Substitutions in a nanobody against ribosomal RNA small subunit methyltransferase G

The target was bacterial ribosomal RNA small subunit methyltransferase G, an enzyme that methylates 16S rRNA. The site comprised an acidic helix face, a stretch near the N-terminus, a nonpolar patch and an exposed strand.

Target sequence: MLSFLKNNFPITPEASEKLKIYIDTLKEWNGRFNLTSFDDDQLWEEVVESSVIFADTIADLQPVRSSFNLCDIGSGAGIPGMIIKIVMPDIQVDLIEATGKKAVFLSEIKKKLGLEGLEIVNKDAREFALRDKKLYNVATGRAFGKKFMKYAFSLVSPEGYVLYYSKKIKKGEFEREPDCVRDYGRASVLIWKNG

Starting nanobody: EVQLVESGGGVVQPGGSLRLSCAASGFTFSLHSMYWYRQAAGIERELIASINFGGYTLYVKSVKGRFTISRDNSENTMYLQMNSLRAEDTGLYYCATRQNVYTFNPEDIHWGQGTLVTVSS

Computed backbone of the complex, before any changes:
Amino acid sequence: MLSFLKNNFPITPEASEKLKIYIDTLKEWNGRFNLTSFDDDQLWEEVVESSVIFADTIADLQPVRSSFNLCDIGSGAGIPGMIIKIVMPDIQVDLIEATGKKAVFLSEIKKKLGLEGLEIVNKDAREFALRDKKLYNVATGRAFGKKFMKYAFSLVSPEGYVLYYSKKIKKGEFEREPDCVRDYGRASVLIWKNG
Amino acid sequence: EVQLVESGGGVVQPGGSLRLSCAASGFTFSLHSMYWYRQAAGIERELIASINFGGYTLYVKSVKGRFTISRDNSENTMYLQMNSLRAEDTGLYYCATRQNVYTFNPEDIHWGQGTLVTVSS
Repeated sequence: MLSFLKNNFPITPEASEKLKIYIDTLKEWNGRFNLTSFDDDQLWEEVVESSVIFADTIADLQPVRSSFNLCDIGSGAGIPGMIIKIVMPDIQVDLIEATGKKAVFLSEIKKKLGLEGLEIVNKDAREFALRDKKLYNVATGRAFGKKFMKYAFSLVSPEGYVLYYSKKIKKGEFEREPDCVRDYGRASVLIWKNG
Repeated sequence: EVQLVESGGGVVQPGGSLRLSCAASGFTFSLHSMYWYRQAAGIERELIASINFGGYTLYVKSVKGRFTISRDNSENTMYLQMNSLRAEDTGLYYCATRQNVYTFNPEDIHWGQGTLVTVSS
């Protein structure tokens, strides 16, 4: 629901309009292609609100930079990476998604919204993480548990951050405990600093 | 013009408590995230706690459980309650705020002048 978002997070009118278009497009595609398991009436809370908390956390943690890049590992329908890009339009975002159908959806959203500085990488996360290339200021993820950490840390530059979504924090779930936790009540963002 | 004025710093023994305040003016306080930073001698400023305008908080590991950030939007004031103080908490404590848009521009960060906390026996 947009009113909750505007009351709790600095969402611009432009970002609000793009979020509506994203949700409407996701509803249309999900009816035919099972892009997410959430019902249409859950999408604002389970997709948008759950993703905006990442952007809110990034804004608190990041030092001032002339450029900023993020990779979203196992992005799926763009959760959280597409939502982060919509609300933080000045950053560069790479969405890592192995499923061709989901990558096509993400490309359609990019085109529909005219998003620049967004790359859809249709590759397996492990294969991408083993590449000897670009490092990121932030790596995000939500579905991958312990295996996420190995891949995420390999993709993040020194002094960068790994952020992970958690509805229910379990002690011992990760080999390394988070350096910080941003608690939003029903969900948290777990935070590790690389180095 | 944005102004942030810290107060409440002082000298305290280990194990003691202090409460810092940050009085804000020149912007709509209730629509801004607020931050406490700490700077020890010879070290860069570090974020220690934040509270966004929805009231959600973040604490770094070194202060979690000992420090509490809060805000009073009717008074345009942010607070930091510091309990169980340690020698390593000694430093200059800065109040900061960021413009409400998610941008990475140094002009979006506004700083107070700082208040000194010294933890010594």

Every structure and binding outcome here came from computational prediction, not measurement. Residues are numbered sequentially along each chain, not by an antibody scheme.

At the start, the binder's Tyr35, Ser50 and Asn52 hydrogen-bonded to the target's acidic helix, at Asp56 or Asp60. CDR2 stretched from the N-terminal segment to the strand, and CDR3 covered the nonpolar patch. Each step was compared with the reference, the best design up to that point.

The first step was Phe104→Pro in CDR3, where the phenylalanine had rested against target Gln62, Phe68, Met88 and Ile91. With proline installed, the nanobody was predicted to be a superior binder, and it became the reference. Proline touched target Val64 and Met88, while binder Thr57 lost a backbone hydrogen bond to target Arg182. The contacts did not explain the gain; proline may have stiffened the loop while keeping it nonpolar.

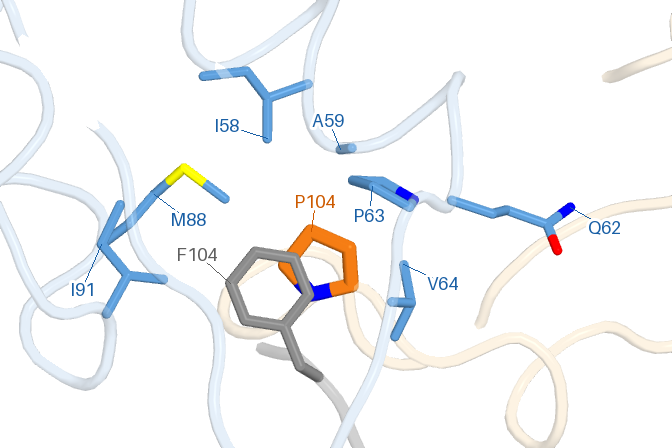
Phe104→Pro, with the old side chain gray, the new one orange, and target residues including Val64, Met88 and Ile91 blue. Dashes in these pictures mark polar contacts in a single prediction; the text goes by what most predictions agree on, which may be fewer bonds.

The second step paired Ser33→Asn in CDR1 with Tyr102→Thr in CDR3. The serine had scarcely reached target Asp56 and Asp60; the tyrosine had lain against target Phe9, Pro10 and Thr12, hydrogen-bonding to the Pro10 backbone. Relative to the reference, the pair made the predicted interaction stronger, and both were carried forward. Asn33 hydrogen-bonded to both aspartates, plausibly through its longer reach, while Thr102 touched only Phe9. This step alone could not apportion the credit.

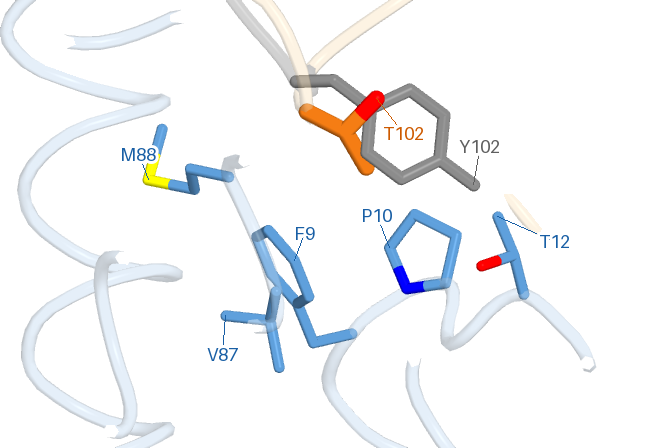
Tyr102→Thr beside target Phe9, Pro10 and Thr12.

Next came Thr102→Gln with Thr103→Lys. Thr102 had contacted target Phe9, and Thr103 had hydrogen-bonded to target Asp90. When the binder took on both, its modelled engagement was impaired, and the reference stood. Glutamine reached the target's Pro10 backbone, but lysine merely leaned on Asp90, and binder Asn33 lost its bond to target Asp60. An opposite charge may have been a poor trade for a well-placed hydroxyl, though either substitution could have been responsible.

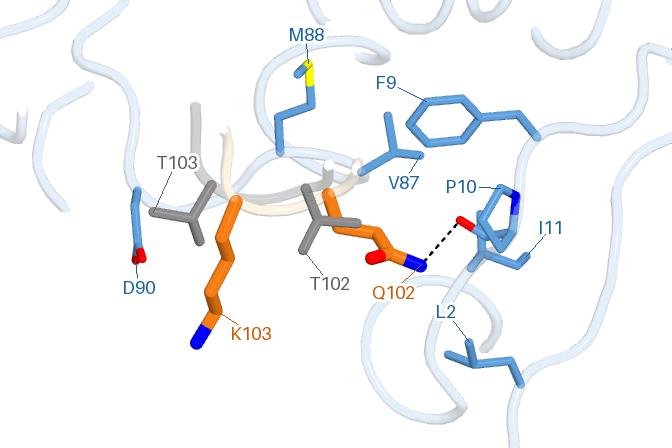
Thr102→Gln and Thr103→Lys with target Phe9, Pro10 and Asp90.

Pro104→Leu replaced a proline that by then sat among target Val64, Phe68, Met88 and Ile91. With leucine introduced, the predicted affinity fell, and proline stayed. Leucine exchanged Val64 for target Ile58, Ala59 and Pro63, while the neighboring binder Thr103 lost its hydrogen bond to target Asp90. Loop shape apparently mattered more than broader nonpolar contact.

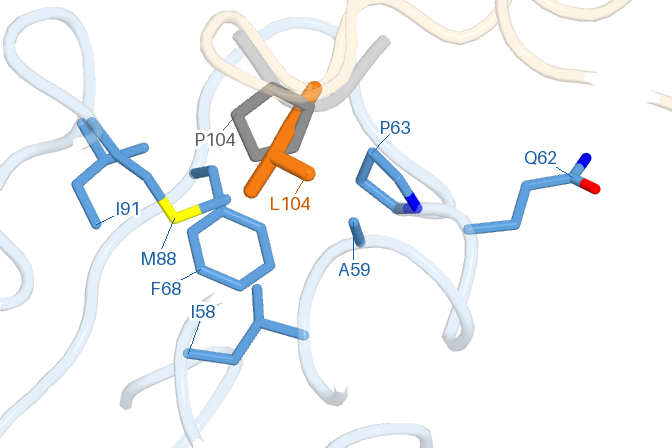
Pro104→Leu among target Ile58, Ala59, Pro63, Phe68, Met88 and Ile91.

In CDR2, Tyr56→Trp altered a residue that lay against target Asn8 and Tyr184 and bonded through its backbone to target Arg182. With tryptophan in place, the nanobody was computed to be a far inferior binder, and the change was dropped. Those contacts survived, but binder Asn33 lost its bond to target Asp56, and binder Asn52 switched to the backbone of target Asn8. The larger ring probably disturbed the adjacent polar network.

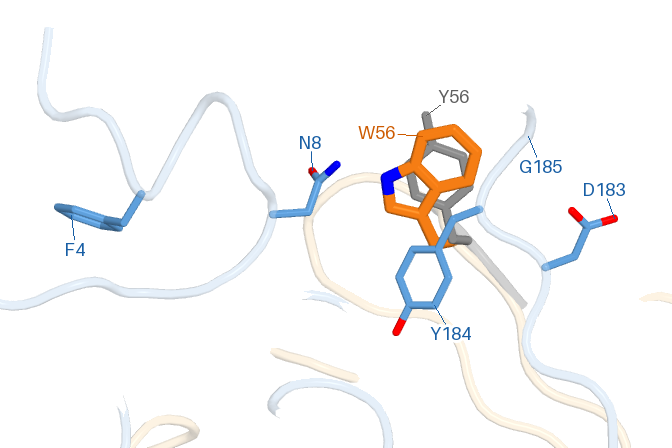
Tyr56→Trp near target Phe4, Asn8 and Tyr184.

Pro104→Asn put an amide where proline had met the nonpolar patch around target Phe68 and Met88. Compared with the reference, it made the modelled interaction much weaker and was discarded. Asparagine retained only Phe68, and distant contacts also went, including the backbone bond from binder Thr57 to target Asp183. It presumably sacrificed both the ring's rigidity and its nonpolar surface.

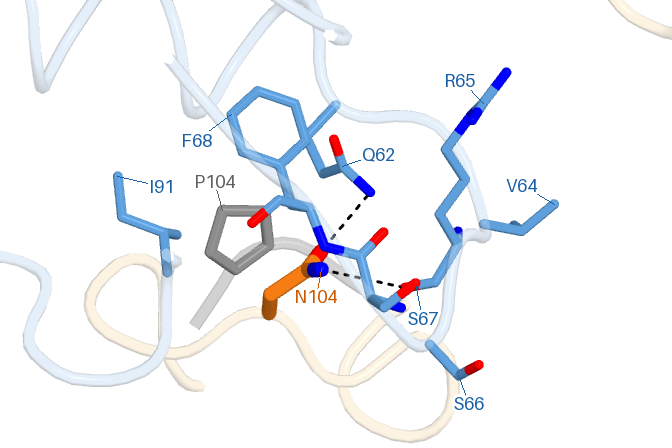
Pro104→Asn with target Val64, Arg65, Phe68 and Ile91.

Thr102→Tyr restored the original residue in place of the threonine touching target Phe9, with binder Asn33 retained. On taking back tyrosine, the binder's predicted engagement was impaired, so threonine remained. The ring spread across target Pro10, Val52, Ala55, Asp56, Val87 and Met88, but binder Asn52 and Gly54 lost hydrogen bonds to target Asn8 and Asn7, respectively. This isolated a benefit of threonine, perhaps because a compact residue let the other loops seat properly.

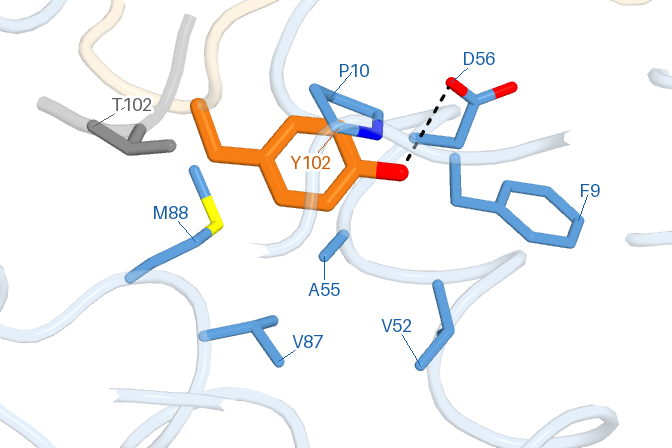
Thr102→Tyr among target Pro10, Val52, Ala55, Asp56, Val87 and Met88.

Tyr59→Lys changed a CDR2 residue that only grazed target Asp179, Cys180 and Val181. With lysine introduced, the computed affinity held about steady, and the reference kept tyrosine. Lys59 made a backbone-to-backbone hydrogen bond with Val181, and binder Val60 met Cys180. The side chain at this position seemed to matter little.

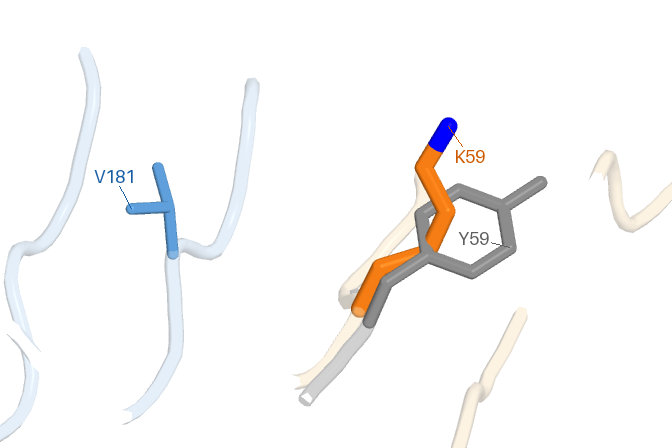
Tyr59→Lys beside target Val181.

Asn52→Glu replaced the CDR2 amide that hydrogen-bonded to target Asn8 and Asp56. With glutamate installed, the nanobody was predicted to be a far poorer binder, and asparagine was retained. The variant could not be placed reliably on the target, so its contacts were unknown. A likely cause was swapping a hydrogen-bond donor for a negative charge near target Asp56 and Asp60.

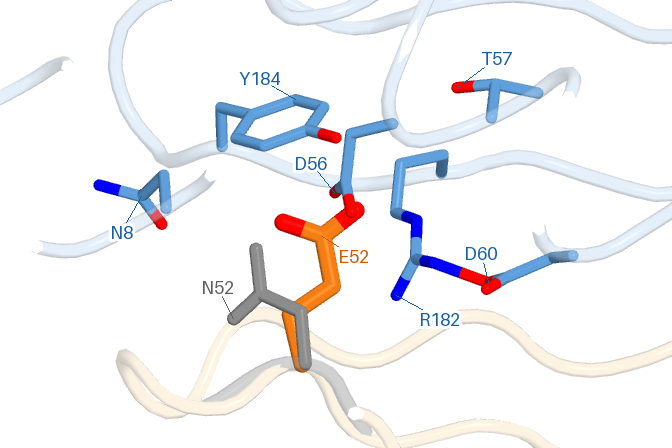
Asn52→Glu, laid onto the earlier design's pose, with target Asn8, Asp56, Asp60 and Arg182.

Tyr56→Met exchanged the ring lying against target Asn8 and Tyr184 for a flexible chain. Relative to the reference, the predicted interaction became much weaker, and tyrosine stayed. Methionine kept those neighbors and added target Ile53. New hydrogen bonds appeared elsewhere, but binder Asn33 lost its bonds to both target aspartates, and binder Ser50 its bond to target Arg182. As with tryptophan, the cost seemed to fall on the surrounding polar contacts.

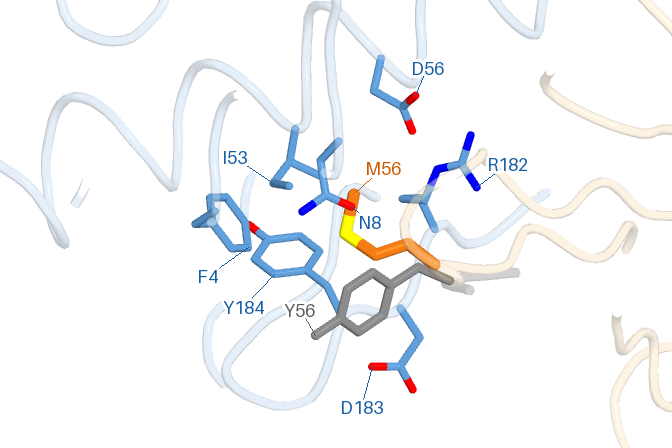
Tyr56→Met with target Asn8, Ile53, Arg182 and Tyr184.

Phe53→Met and Leu58→Ile were made together in CDR2. The phenylalanine had covered target Lys6 through Pro10, and the leucine had touched target Cys180 and Arg182. Once the binder carried both, its expected engagement was severely impaired, and neither was kept. Ile58 had the same partners as before, whereas Met53 reached only target Asn7, and backbone bonds to target Asp179 and Asp183 disappeared. Lost coverage at position 53 or altered branching at 58 could have been to blame.

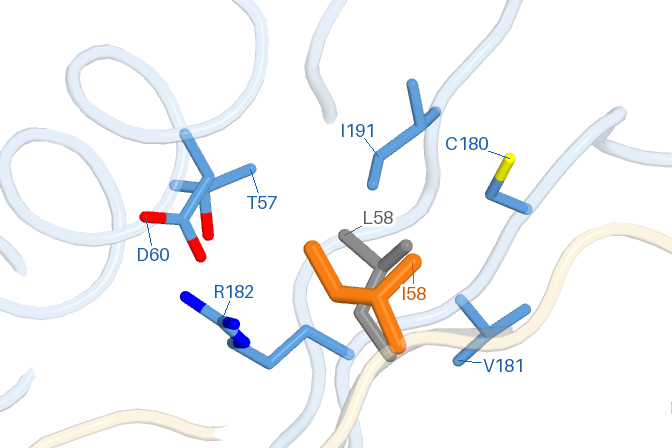
Leu58→Ile against target Cys180, Val181 and Arg182.

Phe53→Arg, on its own, replaced that same ring along target Lys6 through Pro10. With arginine introduced, the predicted affinity rose, and this design became the reference. Arginine lay along target Asn7 through Pro10 and hydrogen-bonded to the Lys6 backbone, while binder Tyr59 and Val60 gained contacts with the target strand. Its long chain and flat guanidinium probably preserved the ring's coverage while adding a donor.

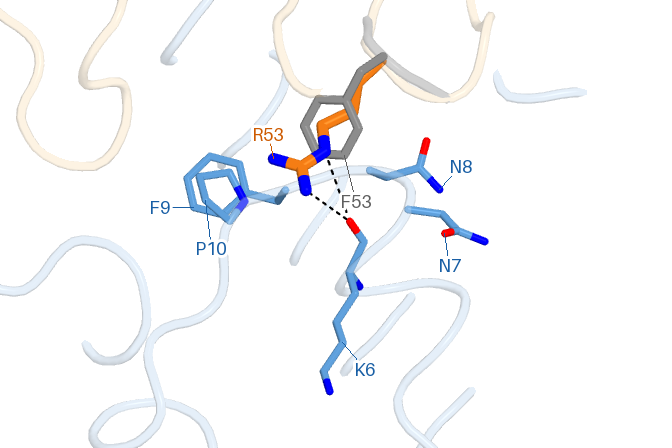
Phe53→Arg alongside target Lys6, Asn7, Asn8, Phe9 and Pro10.

Asn33→Ser with Thr102→Tyr returned both positions to their starting residues. The asparagine had bonded to target Asp56 and Asp60, and the threonine had touched target Phe9. With the pair installed, the modelled nanobody was an inferior binder, and the reference was unchanged. Serine hardly reached the aspartates, and although tyrosine regained the target's Pro10 and Thr12, binder Thr103 let go of target Asp90. The result agreed with the second step without isolating position 33.

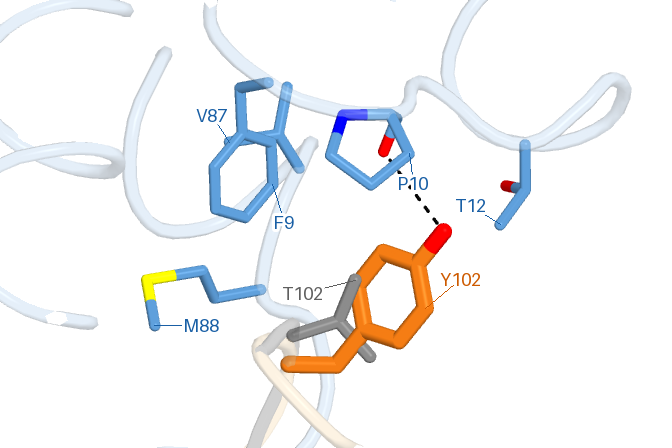
Thr102→Tyr near target Phe9, Pro10 and Thr12.

Arg53→Tyr was combined with Tyr59→Phe. The arginine had run along target Lys6 through Pro10, and Tyr59 had paired its backbone with target Val181. When the binder took these on, its predicted engagement was greatly impaired, and both were rejected. Phe59 kept the backbone bond, but Tyr53 shifted to target Phe4 and Asn8, and binder Asn52 and Gly54 lost their bonds to that segment. Position 53 was the likelier culprit, though it was not tested alone.

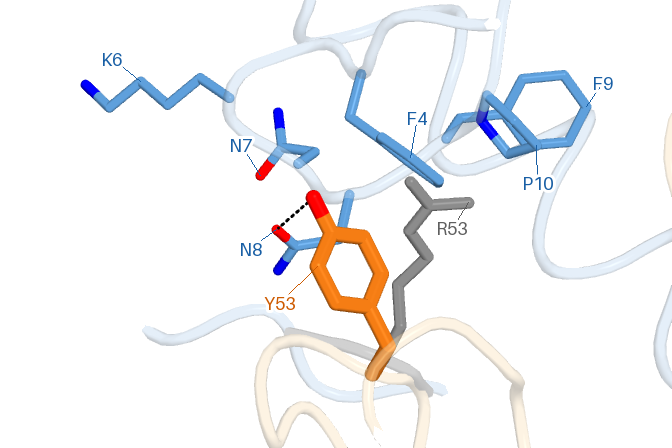
Arg53→Tyr with target Phe4, Lys6, Asn7 and Asn8.

Asn33→Met replaced the amide bridging target Asp56 and Asp60. With methionine introduced, the computed affinity fell sharply, and asparagine stayed. Methionine rested on target Asp56 and Ala59 without hydrogen-bonding, and binder Tyr35 traded its bond to Asp60 for the Ala59 backbone. Covering carboxylates without offering them a donor was probably costly.

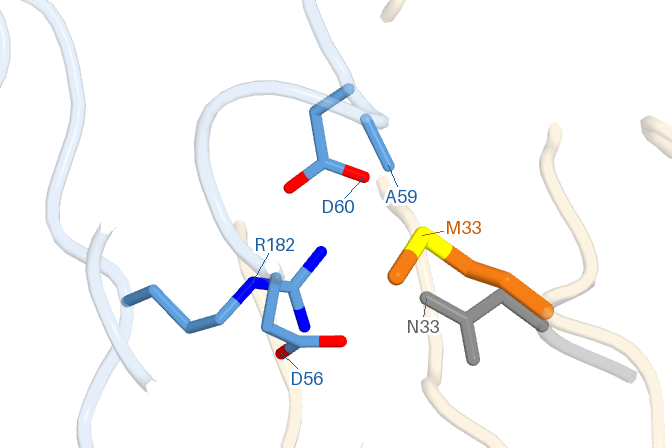
Asn33→Met facing target Asp56, Ala59 and Asp60.

Pro104→Leu was then tried in the Arg53 background, where proline touched target Pro63, Phe68, Met88 and Ile91. Relative to the reference, it made the predicted interaction weaker and was not adopted. Leucine contacted target Ile58, Ala59, Phe68 and Met88, and binder Thr103 again lost its bond to target Asp90, supporting the idea that proline shaped the loop.

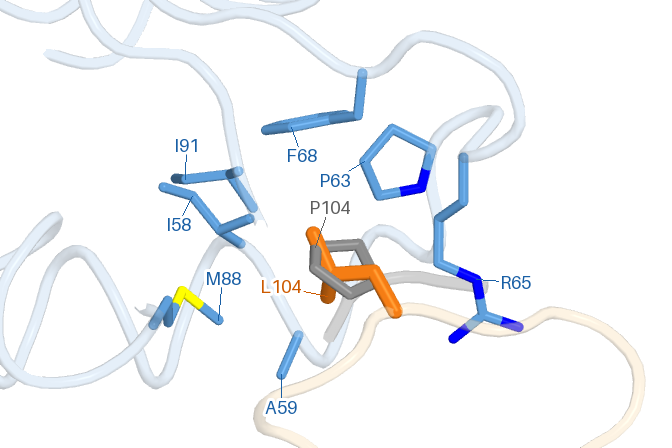
Pro104→Leu among target Ile58, Ala59, Phe68 and Met88.

The best design overall came from the twelfth step and carried Ser33→Asn, Phe53→Arg, Tyr102→Thr and Phe104→Pro. It was predicted to bind far better than the starting nanobody, with a confidently modelled interface.

Final nanobody: EVQLVESGGGVVQPGGSLRLSCAASGFTFSLHNMYWYRQAAGIERELIASINRGGYTLYVKSVKGRFTISRDNSENTMYLQMNSLRAEDTGLYYCATRQNVTTPNPEDIHWGQGTLVTVSS

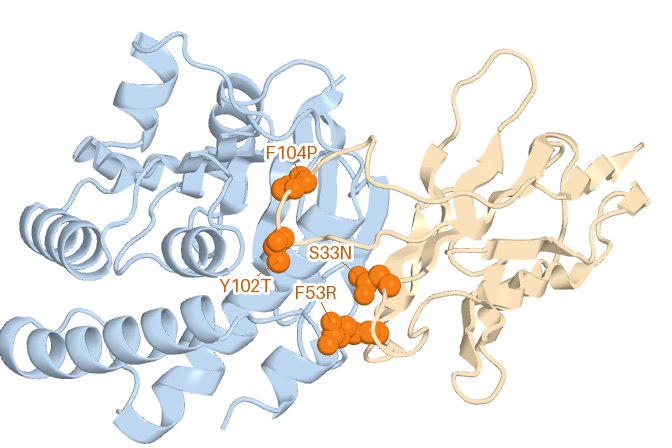
The whole final complex, with the target pale blue, the binder pale orange, and side chains that differ from the start as orange spheres.

Against this target, the predictions favored hydrogen-bond donors facing its Asp56 and Asp60, supplied by binder Asn33, Tyr35, Ser50 and Asn52. They favored arginine at binder position 53 along the target's N-terminal stretch and tyrosine at 56 against target Asn8 and Tyr184, with backbone pairing along the target strand, where binder position 59 tolerated lysine. In CDR3 they preferred a compact threonine at 102, a Thr103 able to reach target Asp90, and a rigid, nonpolar proline at 104 against target Phe68, Met88 and Ile91.

They disfavored, in the binder, an acid at 52, a nonpolar chain at 33, tryptophan or methionine at 56, bulk at 102, and larger or polar residues at 104. Extra local contact was generally not predicted to pay when it came with the loss of hydrogen bonds elsewhere in the interface.